Side-chain swaps in a nanobody against an Azospirillum DUF6916 protein

The target was a DUF6916 domain-containing protein from Azospirillum, possibly just one domain of it: MTELRALSSALFGPHLNTVFTMVSEEGLEIAATLVACNEHPRNTMRGTLRTAFDLLLECPAEEVPHFNGASFTISHPAVGSFGPVYVERINPATPAGADKAVFQIIFN

The starting binder was a 116-residue nanobody: QLQLVESGGGLVQAGGSMRLSCAASGTIGFYLVGWHRQAPGKQRELVAKIQRDRTDYDDSVKGRFTISRDNTKNTVYLQMNSLKVEDTAVYYCAALDNPTLKWGYWGQGTQVTVSS

The site combined an acidic stretch of the target, E25 to E29, with a more hydrophobic patch running from the loop at V64, P65, H66 and F67 to strand residues A70 and F72. The nanobody's CDR1 and CDR3 reached both regions, while CDR2 met the acidic stretch. Numbering is sequential along each chain and follows no antibody scheme.

Each variant was compared with its parent, the best design up to that point. All structures and binding effects here came from computation, with nothing measured at the bench.

K49Y/L96V was predicted to destabilize the complex severely. In the parent, K49 in CDR2 grazed target E26 and G27, while L96 in CDR3 rested against E26 and L28. The variant could not be placed reliably on the target. Losing a positive charge near the acidic stretch or shortening the leucine could each have been responsible.

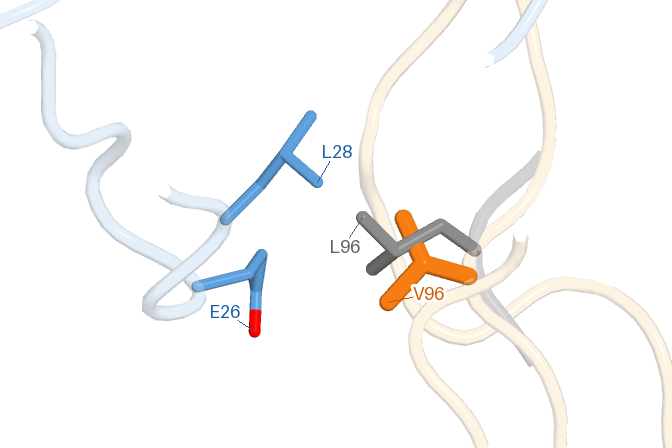
L96V near target E26 and L28, with the old side chain in gray, the new one in orange and target residues in blue. In every panel, a dashed line is a polar contact in that particular model; the text follows the consensus of the predictions, so the two can differ.

Y31F was predicted to improve binding and became the parent. This CDR1 tyrosine had touched only target P65, whereas phenylalanine lay against E63, V64 and P65. Removing the hydroxyl probably let the ring settle more closely along this partly nonpolar surface.

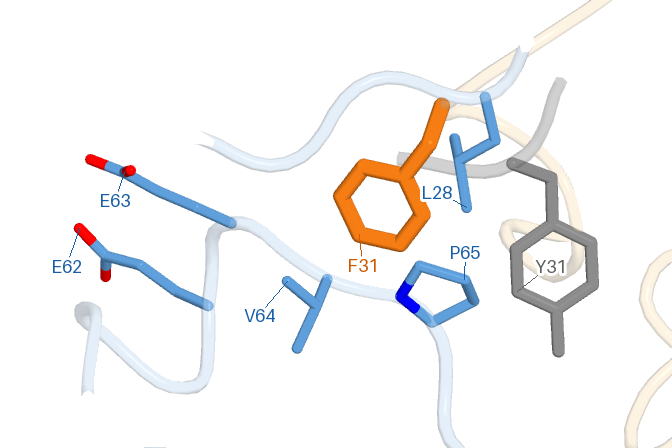
Y31F beside target L28 and E62 to P65.

L101N was predicted to impair binding greatly. The CDR3 leucine had nestled among target L28, P65, F67, A70 and F72, and with asparagine no convincing binding mode emerged. The two side chains are similar in size, but a polar amide is probably costly to bury among such greasy neighbors.

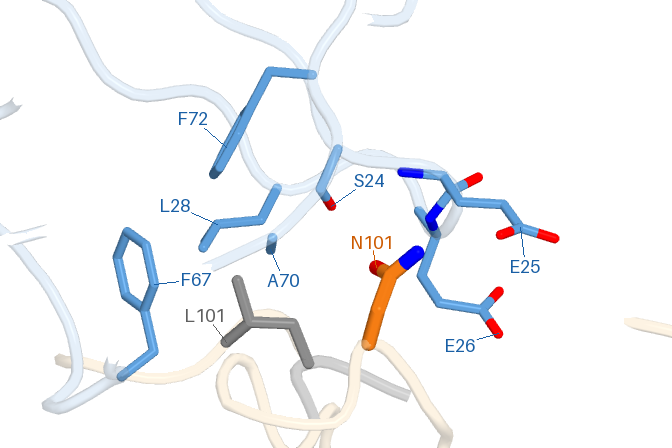
L101N overlaid on the parent's pose, near target L28, F67, A70 and F72.

With L32W, the complex was predicted to be much less stable. This CDR1 leucine had lain across target E26, G27 and L28, and the tryptophan variant had no dependable fit. Because glycine has no side chain, the binder can come close to the target backbone here, perhaps too close for a rigid double ring.

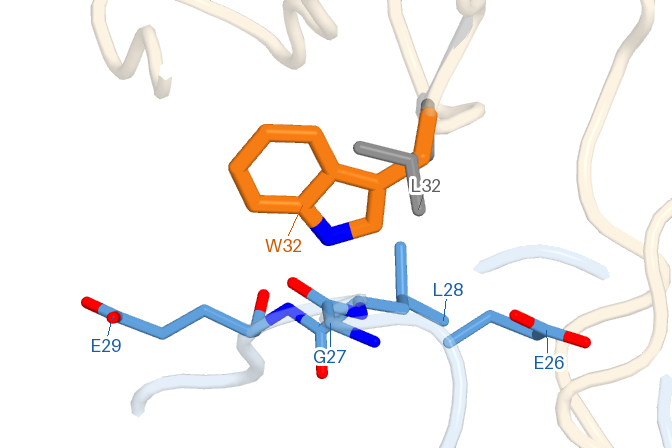
L32W overlaid on the parent's pose, beside target E26 to E29.

W103R was predicted to destabilize the complex sharply. The CDR3 tryptophan had both leaned on target E26 and hydrogen-bonded to it. Arginine might seem a natural partner for glutamate, yet the nanobody's placement became uncertain, suggesting that charge could not replace the broad ring.

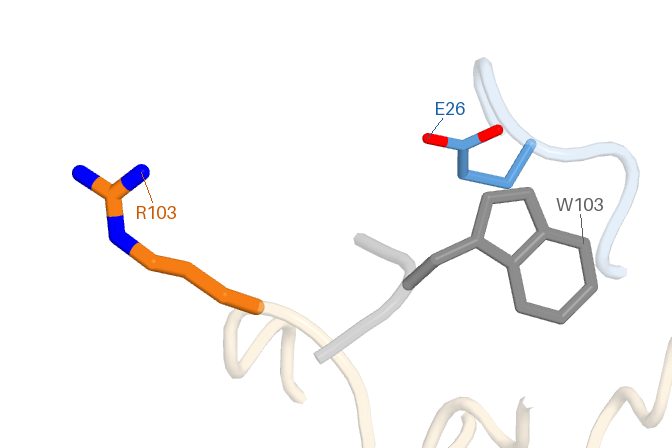
W103R overlaid on the parent's pose, next to target E26.

L32M was predicted to stabilize the complex and was carried forward. Methionine kept leucine's contacts with target E26, G27 and L28, while its neighbors adjusted. Binder F31 reached target L28, binder K49 traded a hydrogen bond to the E26 backbone for contact with G27, and target P65 gained binder N98 while losing L101. A flexible, unbranched chain may have let the surrounding loops seat better.

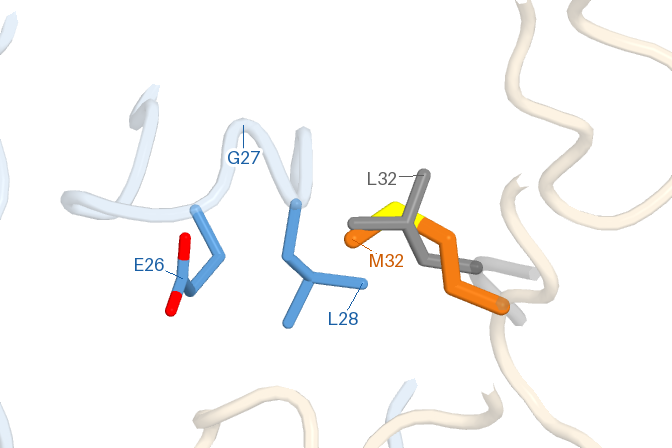
L32M against target E26, G27 and L28.

G29T/D56K was predicted to impair binding. Neither position, in CDR1 and CDR2 respectively, made lasting contact with the target before or after. Even so, binder F31 lost target L28, E63 and V64, which a new hydrogen bond from binder K49 to the target G27 backbone apparently did not offset. The effect seemed indirect, perhaps through loop shape.

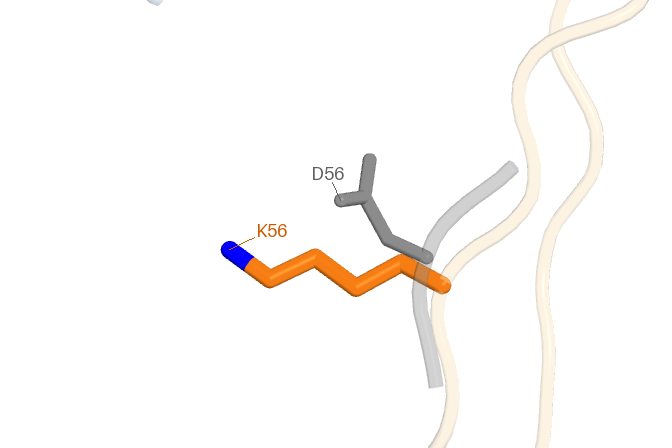
D56K, with no target residue close enough to show.

For Q51E, the prediction was a large loss of stability. The CDR2 glutamine had touched target L28 and E29 and hydrogen-bonded to the E29 backbone. Glutamate left no trustworthy arrangement of the two proteins. Despite its similar shape, it lacks the amide's hydrogen-bond donor, and its charge was probably repelled by E29.

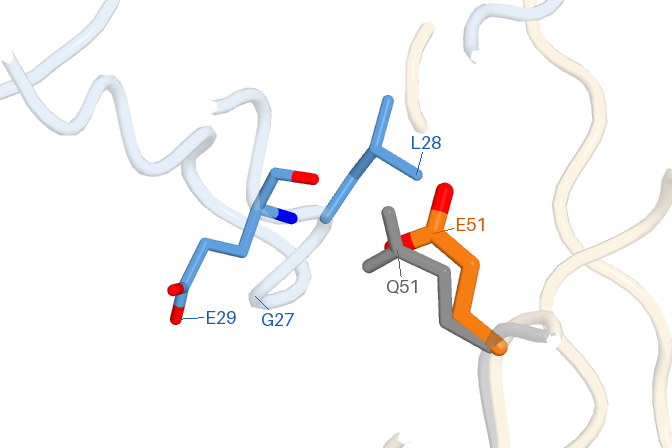
Q51E overlaid on the parent's pose, near target G27, L28 and E29.

L101H was predicted to impair binding severely. Leucine had sat against target L28, F67, A70 and F72, whereas the histidine variant found no well-defined position. As with asparagine, a polar side chain appeared to suit this hydrophobic cluster poorly.

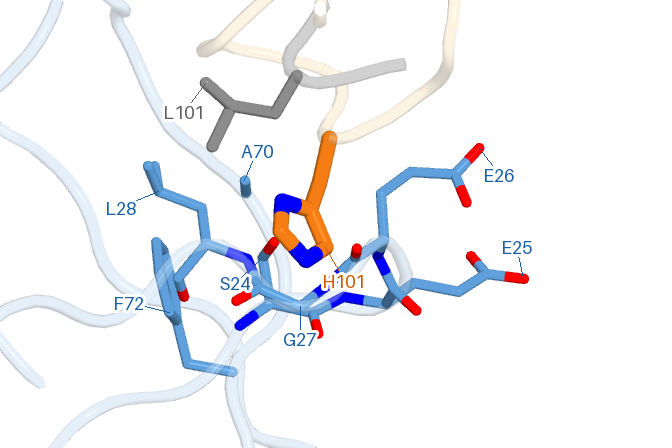
L101H overlaid on the parent's pose, near target S24 to L28, A70 and F72.

G29T alone was predicted to destabilize the complex greatly. Neither glycine nor threonine held a contact with the target, but binder F31 again lost target L28, E63 and V64. Glycine permits backbone angles that threonine resists, so it may have helped CDR1 present that ring. The earlier pair had fared less badly, hinting that D56K softened the damage.

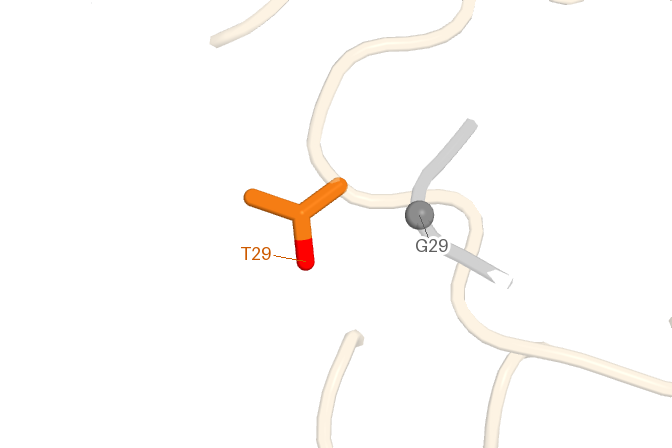
G29T, with no target residue within drawing range.

F31L was predicted to impair binding by a wide margin. Phenylalanine had spanned target L28, E63, V64 and P65, and leucine kept only P65. Binder F30 picked up target E62 and E63, but binder K49 and N98 lost contacts, and R52 lost its hydrogen bond to the target E62 backbone. Hydrophobicity without the flat ring was apparently not enough.

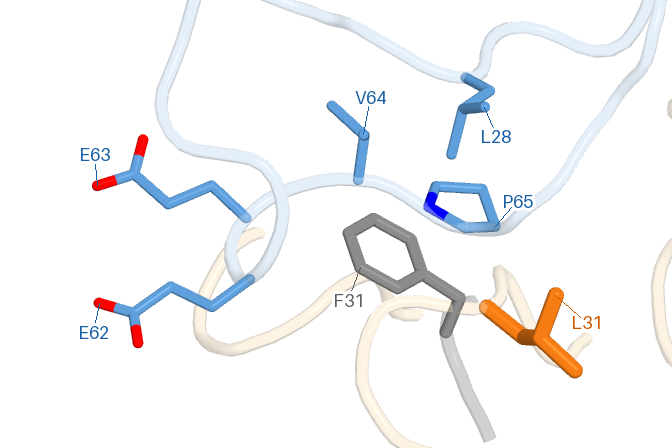
F31L beside target L28 and E62 to P65.

L101F/W103Y was predicted to destabilize the complex heavily. The parent's leucine had occupied the target's hydrophobic cluster and its tryptophan had held target E26, but the variant could not be positioned with confidence. Phenylalanine may have been too bulky, or tyrosine too small a substitute, and their effects could not be separated.

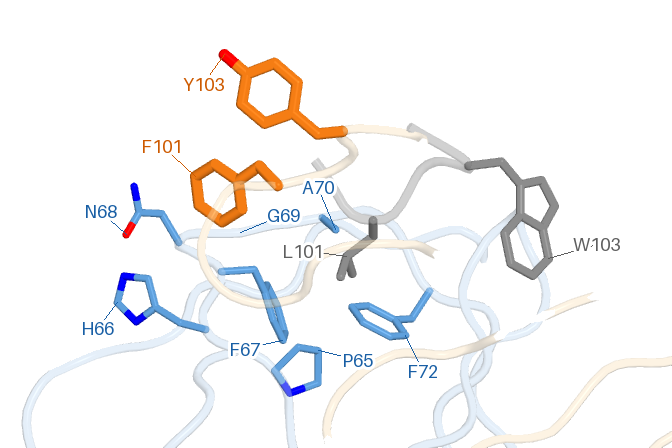
L101F/W103Y overlaid on the parent's pose, with target P65 to A70 and F72.

F30I/P99I was predicted to improve binding, and both swaps were kept. Position 30 in CDR1 had no persistent target contact in either parent or variant. In CDR3, P99 had brushed target H66 and F67, and isoleucine also brushed N68. Binder L101 regained target P65 and gave up A70, while binder F31 lost target L28 and binder R52 lost its bond to the E62 backbone. These contacts did not explain the gain, and neither swap could be credited alone.

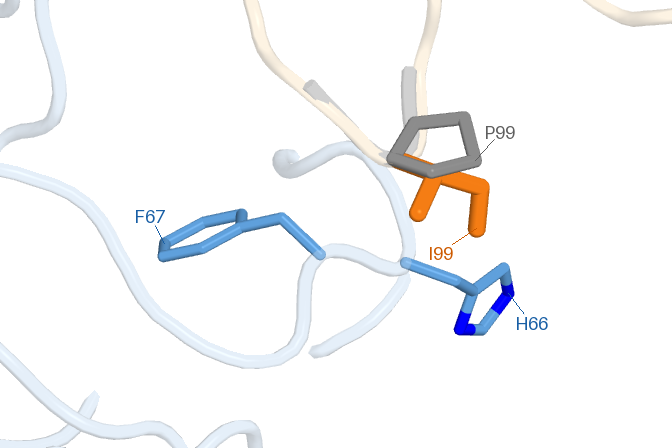
P99I near target H66 and F67.

L96Y was predicted to impair binding drastically. Leucine had fitted against target E26 and L28, and tyrosine gave no credible complex. Its longer, rigid side chain probably crowded that spot.

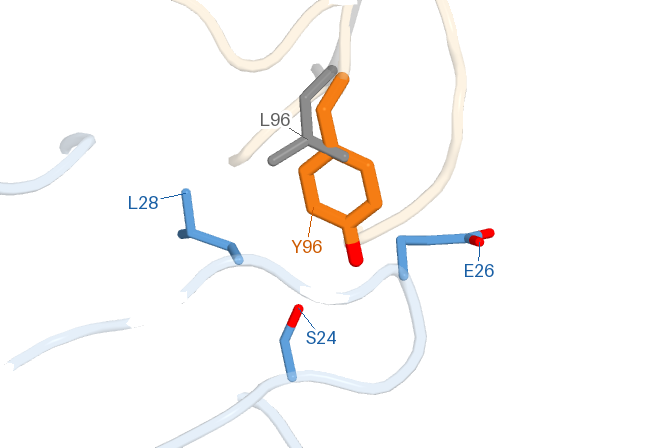
L96Y overlaid on the parent's pose, near target S24, E26 and L28.

G29T, made in the parent carrying I30 and I99, was predicted to destabilize the complex. Position 29 still made no stable contact either way. Binder L101 recovered target A70, but binder F31 lost E63, V64 and P65, again suggesting that the glycine supported the shape of CDR1.

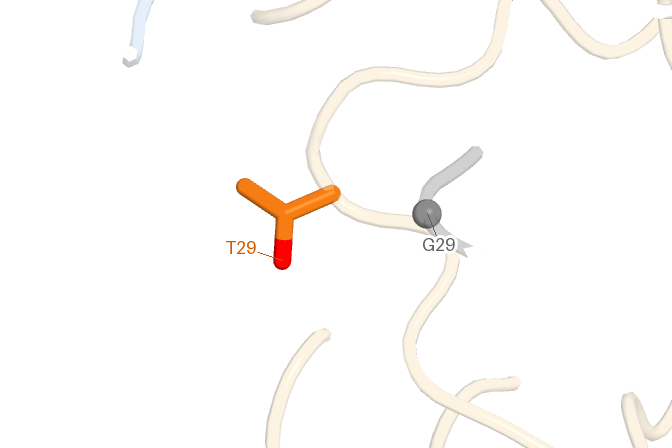
G29T with the parent overlaid on the variant's pose and no target residue near enough to show.

W103H was predicted to impair binding strongly. Like tryptophan, histidine touched target E26 and hydrogen-bonded to it. Elsewhere, binder K49 lost target G27, while binder R52 regained the E62 backbone and L101 regained A70. The contacts did not account for so large a drop, though tryptophan's greater surface may have mattered.

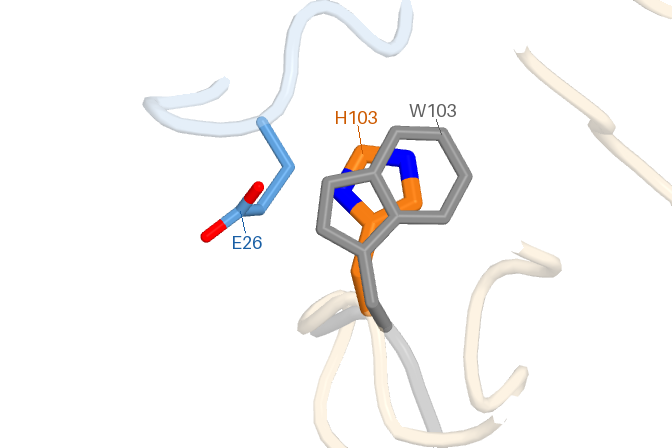
W103H next to target E26.

The best design carried F30I/Y31F/L32M/P99I and was predicted to bind far better than the starting nanobody, with moderate confidence in its modelled interface. Its sequence was: QLQLVESGGGLVQAGGSMRLSCAASGTIGIFMVGWHRQAPGKQRELVAKIQRDRTDYDDSVKGRFTISRDNTKNTVYLQMNSLKVEDTAVYYCAALDNITLKWGYWGQGTQVTVSS

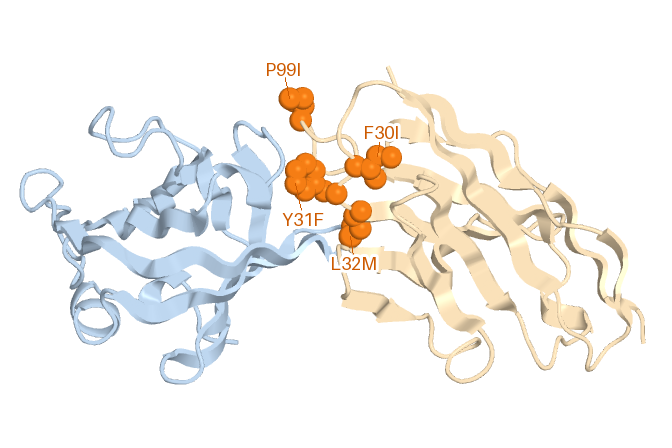
The final complex, with the target in pale blue, the binder in pale orange and side chains that differ from the start as orange spheres.

Overall, the predictions favored closely fitted hydrophobic side chains on the binder: phenylalanine at 31 along target E63 to P65, flexible methionine at 32 across E26 to L28, leucine at 96 against E26 and L28, and leucine at 101 among L28, P65, F67 and F72. They also favored glycine at 29 and, as a pair, isoleucines at 30 and 99. Along the target's acidic stretch, they favored binder W103 on E26 and a neutral Q51 bonded to the E29 backbone. Binder K102 and R54 formed salt bridges with target E25 and E29 respectively, although neither was varied.

The changes to avoid, by the same predictions, were polar residues at 101, large rings at 32 or 96, negative charge at 51, threonine at 29, and giving up either the ring at 31 or the tryptophan at 103.